Side-chain replacements in a minibinder against a heme iron utilization protein

The target is a heme iron utilization protein from Campylobacterales.

Target sequence: MLKKFLDTFKSTVLSTLDENNNPFTSYAPFIKKDDKYYIYISSMAKHFKNLKKNKKVSLFFVEDETYCENIFRRKRVVLQCNSEIIPRDTKEFEQLVELFENKHGSTMKVLKSMKDFAFFEFIPFYGEAVFGFGEAYNIGGEKFDQLIERENLKGHSK

Starting binder sequence: SDREEIERLREEIRVALAEKFGESGDEDLAGSDEGVDKFLFFLQDYEDPKALIAGMRRFLRVLRE

This is the structural model for those sequences.
Amino acid sequence: MLKKFLDTFKSTVLSTLDENNNPFTSYAPFIKKDDKYYIYISSMAKHFKNLKKNKKVSLFFVEDETYCENIFRRKRVVLQCNSEIIPRDTKEFEQLVELFENKHGSTMKVLKSMKDFAFFEFIPFYGEAVFGFGEAYNIGGEKFDQLIERENLKGHSK
Amino acid sequence: SDREEIERLREEIRVALAEKFGESGDEDLAGSDEGVDKFLFFLQDYEDPKALIAGMRRFLRVLRE
């Protein structure tokens, strides 16, 4: 359920903290590899600068309103993450380039050479998911891929 | 204006992609409007048009090398 939902997305909405600790919302193409999430962004971008200064980031995935039958139970996932930058010219960087090319296309063949771009790795430590009426969960488990039902919401949905 | 420069650079990028990759058969690289828009999408993290212009110029240099 969680994996299937996340696999429908090519981009993520992200919230970063600016230099004054104000939230800043943006979005970027992403990939998921194991239990971690990755974006490839330019050092000229505000969210790059924000992530360099504060490693905290929130990722948000929400069902398109056009395809949603009931906006009050709109399917969504939020992940709170710590971020790390991935160095260029490493095996990890080259693996991520290949994965990004597979998901997002051949543009990566050229973009990988633009040295102002970097991969950021996002490691979740807290998550929530909603998949319908009375289907609200925390996300947990060793690989951060298990849905844990909320007792108060489960009581209401029945 | 910055808007006019962005439009000019967009056309230069389209031409450069078509010259370098136009025979590849790769729709992302062949210099179509959709292919160019995909490249620009990666650059559109910027809300500052001068930063976008600088990014587009760096991209052109990479394409022309």
């Amino acid at each position: 359920m969680l994996k299937k939902f996340l696999d429908t997305f090519k981009s993520t909405v992200l919230s970063t903290l600016d230099e004054n600790n104000n939230p800043f919302t943006s979005y970027a193409p992403f990939i998921k590899k194991d239990d971690k999430y990755y974006i490839y962004i330019s050092s000229m971008a505000k969210h790059f600068k924000n992530l360099k200064k504060n490693k905290k980031v929130s990722l948000f995935f929400v069902e398109d309103e056009t395809y949603c039958e009931n906006i009050f139970r709109r399917k969504r996932v939020v992940l709170q993450c710590n971020s790390e930058i991935i160095p260029r010219d490493t095996k990890e960087f080259e693996q991520l380039v290949e994965l990004f090319e597979n998901k997002h296309g051949s543009t990566m063949k050229v973009l990988k050479s633009m040295k102002d771009f970097a991969f950021f790795e996002f490691i979740p430590f807290y998550g929530e998911a909603v998949f319908g009426f009375g289907e609200a969960y925390n996300i947990g488990g060793e690989k951060f891929d298990q849905l844990i039902e909320r007792e108060n919401l489960k009581g209401h949905s029945k | 204006s910055d808007r006019e420069e962005i439009e000019r650079l967009r056309e230069e990028i389209r031409v450069a992609l078509a010259e370098k990759f136009g025979e590849s058969g790769d729709e992302d690289l062949a210099g179509s409007d959709e292919g160019v828009d995909k490249f620009l999408f990666f650059l559109q993290d910027y809300e500052d048009p001068k930063a976008l212009i600088a990014g587009m110029r760096r991209f052109l240099r990479v394409l022309r090398e």

All structures and changes in binding described here are computed predictions, and none has been checked by experiment.

The first variant carries D45Y, and predicted binding is essentially unchanged from the starting design, which serves as the reference until a variant improves on it. The starting binder cannot be placed reliably on the target, so its loop residue Asp45 has no contacts to compare. The new tyrosine lies against target Ala45, but this brings no evident benefit, and the replacement is not kept.

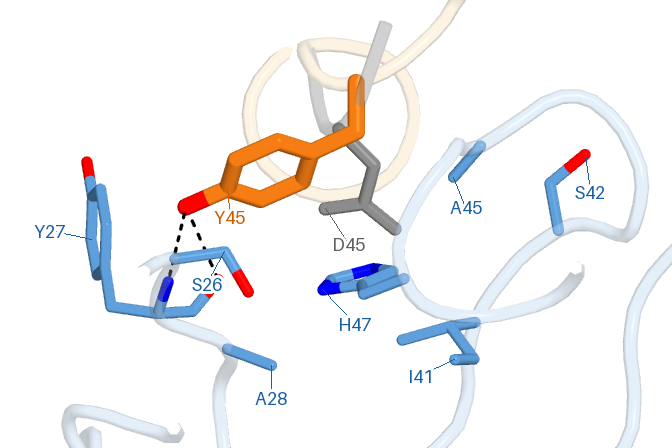
D45Y near target Tyr27, Ala45 and His47, with the old side chain in gray, the new one in orange and target residues in blue. Dashes in these pictures mark polar contacts in a single prediction; the text goes by what most predictions agree on, which may be fewer bonds.

The combination F39Y+F41S+Y46I also leaves predicted binding about the same. It adds a hydroxyl to one ring of the binder's second helix, removes another ring there, and puts a branched aliphatic side chain in the following loop. The binder's placement remains uncertain, so no contacts can be assigned, and the starting design stays the reference.

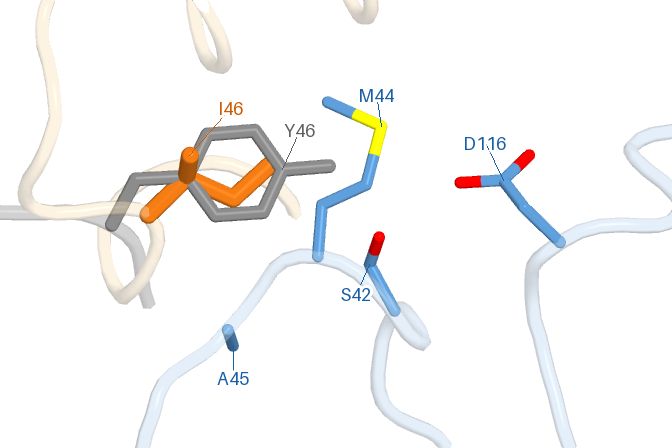
Y46I with target Ser42, Met44, Ala45 and Asp116.

With L43F+Y46F, the binder is predicted to bind better. Both loop positions now have defined partners: Phe43 rests against target Leu111 and Phe117, and Phe46 against target Ser42 and Met44. A larger hydrophobic side chain at 43 and a ring without a hydroxyl at 46 plausibly suit this mostly nonpolar surface, although their contributions cannot be separated. This variant becomes the reference.

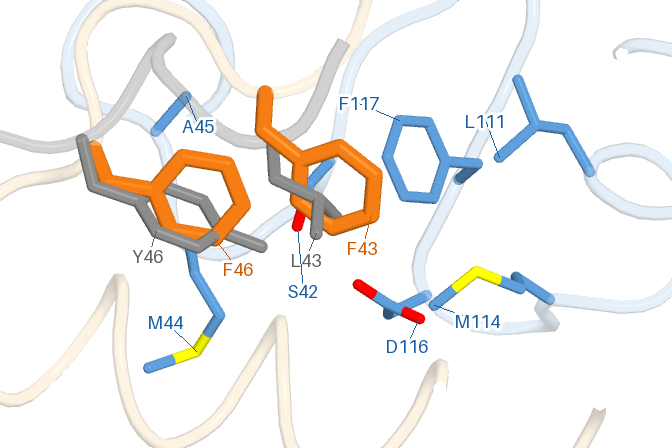
L43F and Y46F with target Ser42, Met44, Leu111 and Phe117.

V15Q, in the first helix, is computed to be favorable. Neither valine nor glutamine keeps a contact with the target. Elsewhere, binder Asp28 gains contact with target Gly105, and binder Gln44 forms a hydrogen bond to the backbone of target Tyr27. Binder Asp45 shifts from target Ser26 to Ala45 and loses a backbone hydrogen bond with target Lys46. The effect seems indirect, and the contacts do not show how it arises. Gln15 is carried forward.

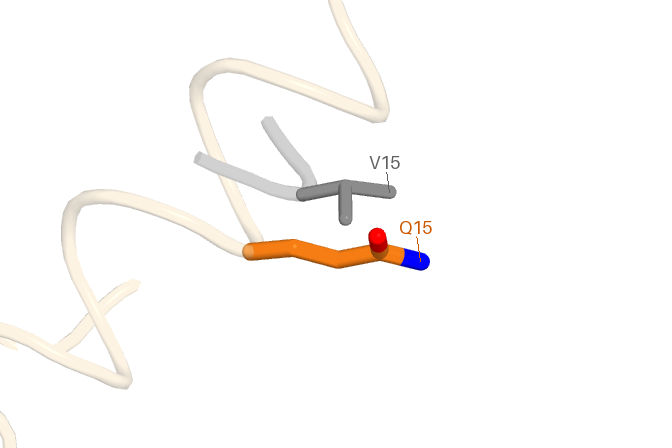
V15Q, with no target residue near enough to be drawn.

F41Y+G55M is predicted to destabilize the complex greatly. Binder Phe41 touches target Ser11 and Pro29, whereas tyrosine keeps only Pro29. In the third helix, Gly55 just grazes target Met114, while methionine reaches target Met44 and Phe117, and binder Phe46 loses its own contact with Phe117. The methionine may crowd a surface already in use, or the hydroxyl at 41 may fit poorly. Neither replacement is kept.

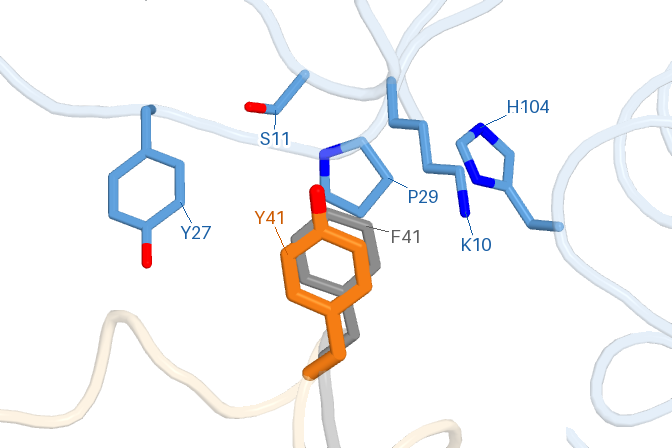
F41Y with target Lys10, Ser11, Tyr27 and Pro29.

Predicted binding is sharply reduced by K38L. Lys38, in the binder's second helix, makes only glancing contact with target His104 and Thr107, yet with leucine there the binder no longer has a reliable placement. Such light contacts do not explain the loss. One possibility is that a flexible, charged side chain suits this edge of the interface better than a branched nonpolar one. Lys38 stays.

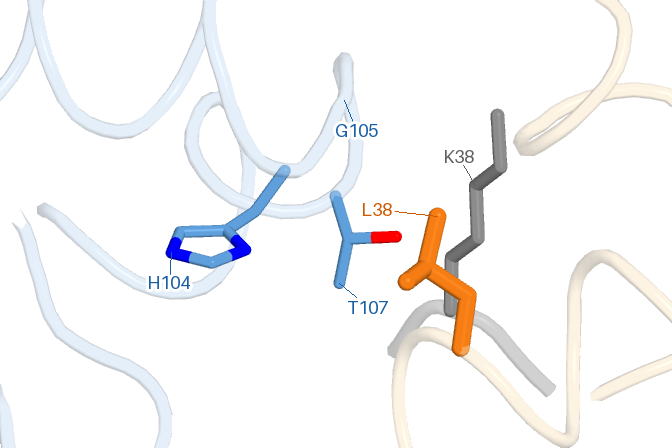
K38L with target His104, Gly105 and Thr107.

The loop variant D28Q is predicted to bind worse. Binder Asp28 lies against target Gly105 and Ser106 and forms a hydrogen bond to the Ser106 backbone. Glutamine preserves that bond and the Gly105 contact but loses the close fit against Ser106. A short carboxylate is a good partner for backbone amides and may match this target loop better than a longer, neutral group. The reference keeps Asp28.

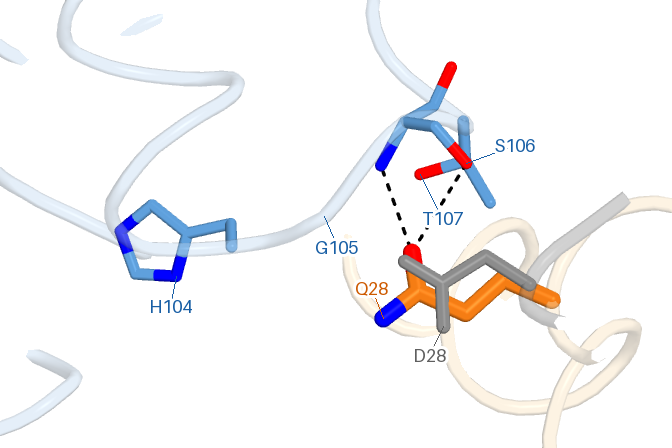
D28Q with target His104, Gly105, Ser106 and Thr107.

D26M+F46S+R58E is computed to be strongly unfavorable. Binder Asp26 gives up a hydrogen bond to target Ser106, and the methionine lies against target Lys109 instead. Serine at 46 retains none of the ring's contacts with target Ser42, Met44 and Phe117. In the third helix, Arg58 loses its salt bridge to target Asp116, and the glutamate touches target Met114 while presumably bringing like charges together. Any of these losses could matter, and the whole set is discarded.

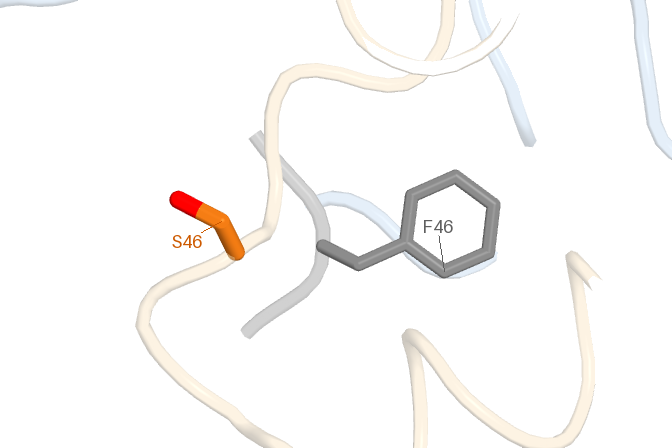
F46S, with the old binder superimposed on the new pose and no target residue near enough to be drawn.

L29F is predicted to be very harmful. Leucine and phenylalanine both touch target Ser106 from this binder loop, so the differences lie elsewhere. Binder Asp28, Phe39 and Phe42 lose contact with target Gly105, Leu111 and Tyr40, respectively. The bulkier ring may displace the neighboring helix from its hydrophobic seat, which illustrates how a residue can keep its own partner while disturbing others. Leu29 is retained.

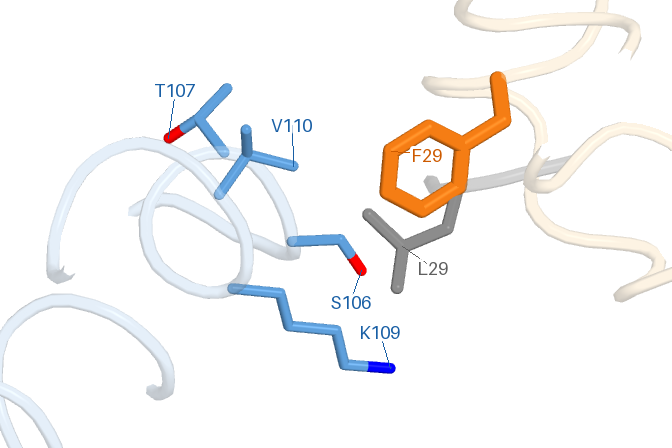
L29F with target Ser106, Thr107, Lys109 and Val110.

The variant F39S+D45M+E47Q is predicted to bind much worse. Binder Phe39 covers target Thr107 and Leu111, whereas serine offers only a hydrogen bond to Thr107. Methionine at 45 touches target Met44 and Ala45 but lacks the aspartate's hydrogen bond to target His47. Binder Glu47 has a salt bridge to target Lys49 and a backbone hydrogen bond with target Met44, and glutamine exchanges both for contact with target Phe24. Nonpolar burial and polar pairing appear to suffer together, so no single cause can be named. The reference stands.

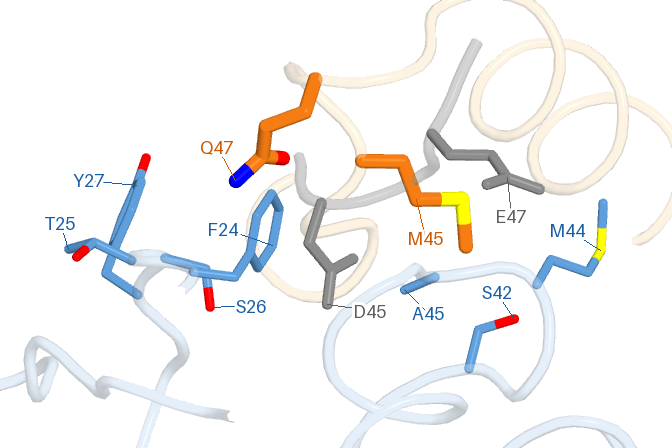
D45M and E47Q with target Phe24, Ser26, Met44 and Ala45.

The charge reversal D45K greatly reduces predicted binding. In the reference, binder Asp45 sits against target Ala45 and His47 and is hydrogen-bonded to the histidine. With lysine, the binder's position becomes uncertain. A long cation is plausibly unwelcome near target Lys46, His47 and Lys49. Tyrosine made no difference here earlier, but that design had no well-defined interface to lose. Asp45 stays.

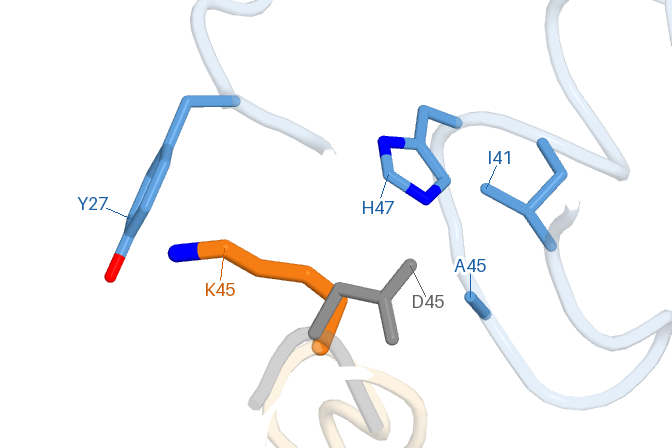
D45K with target Tyr27, Ile41, Ala45 and His47.

F59L, in the third helix, is predicted to stabilize the complex. Phenylalanine contacts target Val110, Leu111 and Met114, while leucine contacts only Met114, so the gain does not come from touching more of the target. Binder Phe39 and Phe43 already meet target Leu111, and a smaller hydrophobic neighbor may let them settle with less strain. Leu59 joins the reference.

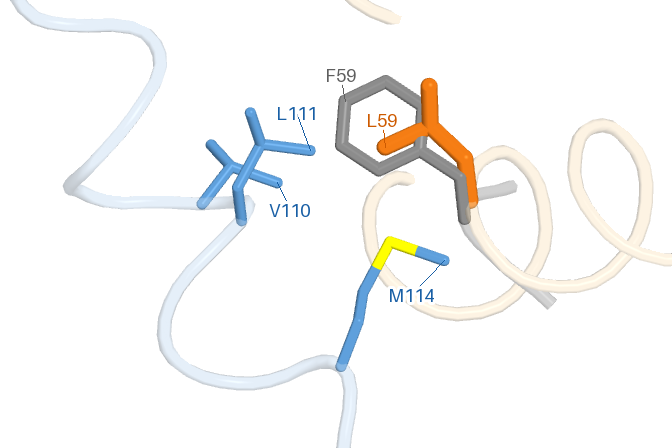
F59L with target Val110, Leu111 and Met114.

Together, F42Y+R61A are predicted to be harmless, with no clear gain. Binder Phe42, in the second helix, occupies a pocket formed by target Pro29, Tyr40, Phe100, His104, Met108, Leu111 and Phe117. Tyrosine keeps all these partners except His104, suggesting that the pocket accepts either ring. Binder position 61 has no lasting target contact as arginine or alanine. Nearby contacts are both gained and lost, and the pair is not adopted.

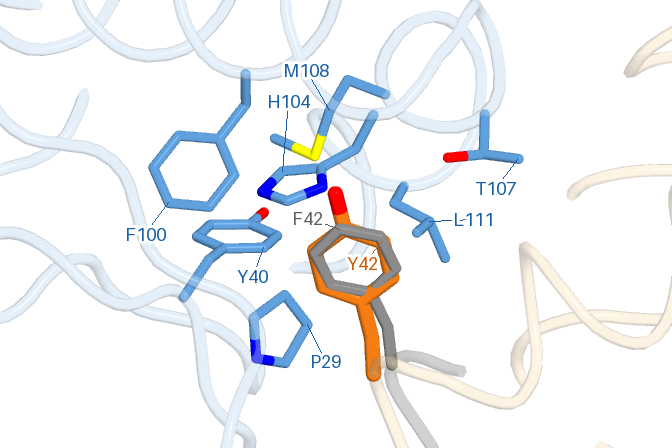
F42Y with target Pro29, Tyr40, Phe100, His104, Met108 and Leu111.

Predicted binding is about unchanged with E7A+R58K. Position 7, in the binder's first helix, makes no persistent contact with the target in either form. Lysine at 58 preserves the salt bridge to target Asp116 and also lies against target Met114. Set beside the earlier variant containing R58E, this suggests that positive charge matters more here than the particular shape of arginine. The reference remains as it was.

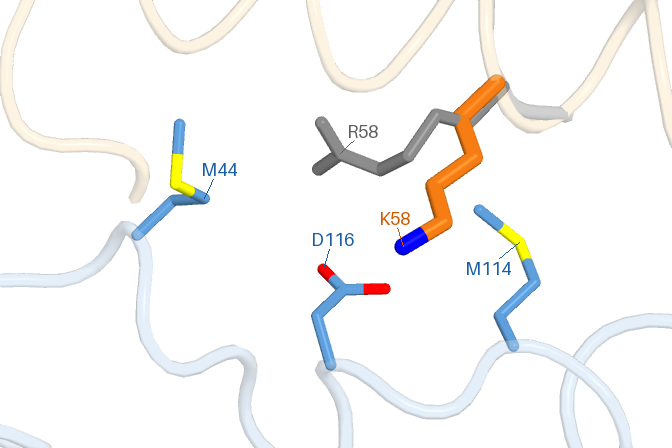
R58K with target Met44, Met114 and Asp116.

K38L, now made in the reference containing Leu59, is computed to be unfavorable, though less severely than before. Lysine lightly touches target His104 and Thr107, and leucine only skims Thr107. Binder Asp28 loses its close fit against target Gly105 and Ser106, and binder Gln44 its bond to the target Tyr27 backbone, while binder Phe41 and Asp45 gain contacts. Similar shifts accompanied the harmless F42Y+R61A, so they explain little. Lysine is favored in both backgrounds and is kept.

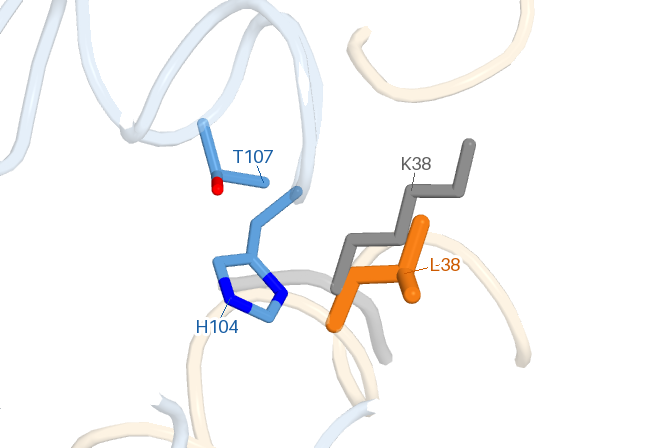
K38L with target His104 and Thr107.

D28E+F42S is predicted to destabilize the complex severely. Glutamate at 28 keeps the hydrogen bond to the target Ser106 backbone but leans on target Thr107 in place of Gly105 and Ser106. Serine at 42 reaches only target Leu111 and Phe117, leaving most of the pocket vacant. Binder Phe41 and Phe43 also lose target Ser11 and Leu111, respectively. Removal of the buried ring is the likelier cause, although this pair does not isolate it. Both replacements are dropped.

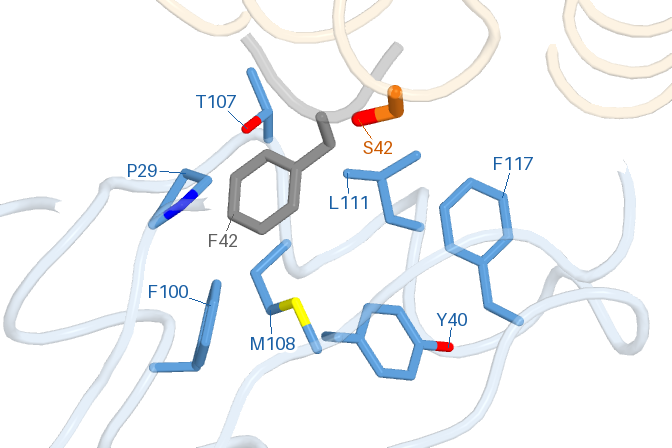
F42S with target Pro29, Tyr40, Phe100, Met108, Leu111 and Phe117.

With F42Y+A54I+L63I, predicted binding is improved. Tyr42 again fills the pocket, keeping the phenylalanine's partners apart from target His104. In the third helix, Ala54 has no regular partner, whereas isoleucine reaches target Met44. Leu63 rests on target Val110, which isoleucine only brushes. Since F42Y brought no gain alongside R61A, the added nonpolar contact with Met44 is an attractive explanation, but none of the three is tested alone. All pass into the reference.

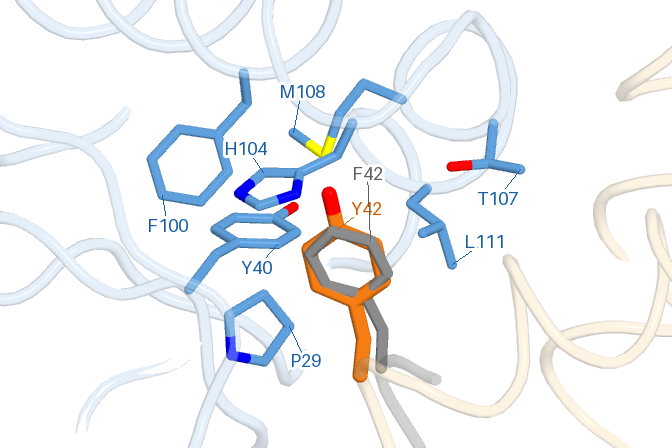
F42Y with target Pro29, Tyr40, Phe100, Thr107, Met108 and Leu111.

L29F+Y42S is computed to be highly unfavorable. Binder position 29 still touches target Ser106, but serine at 42 retains only target Phe117 from the tyrosine's pocket. Once more, binder Phe41 loses target Ser11 and binder Phe43 loses target Leu111, which suggests that the ring at 42 helps to position its neighbors. L29F was already predicted to be very harmful alone, however, so the cost of the serine cannot be separated. The variant is set aside.

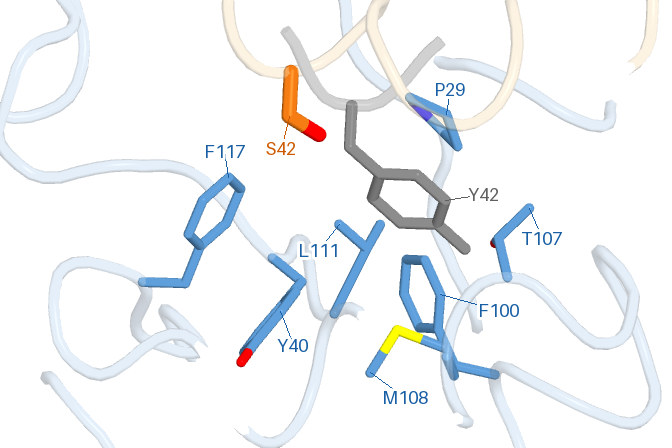
Y42S with target Pro29, Tyr40, Phe100, Met108, Leu111 and Phe117.

The best design overall carries V15Q+F42Y+L43F+Y46F+A54I+F59L+L63I. It is predicted to bind far better than the starting design, and its interface is modelled with confidence.

Final binder sequence: SDREEIERLREEIRQALAEKFGESGDEDLAGSDEGVDKFLFYFQDFEDPKALIIGMRRLLRVIRE

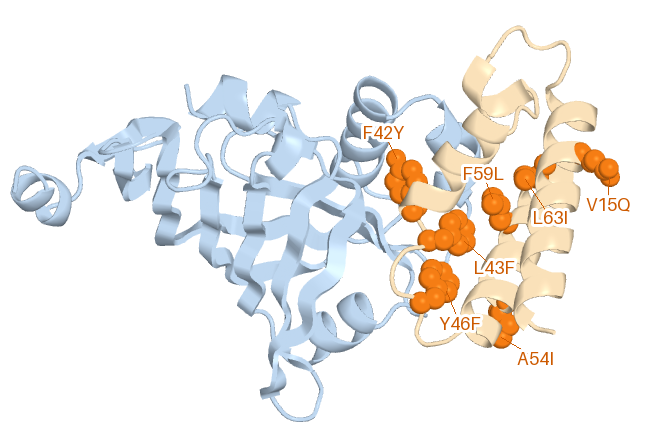
The whole final complex, with the target in pale blue, the binder in pale orange and side chains that differ from the start as orange spheres.

For this target, the predictions favor an aromatic cluster on the binder's second helix and the following loop. At its center, tyrosine or phenylalanine at 42 fills the pocket lined by target Pro29, Tyr40, Phe100, Met108, Leu111 and Phe117. Binder Phe39 and Phe43 cover the surface around target Leu111, Phe41 lies by target Ser11 and Pro29, and Phe46 meets target Ser42 and Met44. The third helix borders this cluster with aliphatic side chains, placing Ile54 on target Met44, and Leu59 and Val62 on target Met114.

Around that core, the favored design has matched polar groups. Binder Asp26 pairs with target Ser106 and Lys109, Asp28 with the target Ser106 backbone, Gln44 with target Tyr27, Glu47 with target Lys49, and a positive side chain at 58 with target Asp116. The predictions also favor Gln15 and Lys38 in the binder, despite their having little or no direct contact. They argue against lysine in place of Asp45, glutamine at 28, phenylalanine at 29 and leucine at 38. With less certainty, because the evidence comes from combined replacements, they also disfavor serine at 39, 42 or 46, a negative charge at 58, and added bulk at 41 and 55.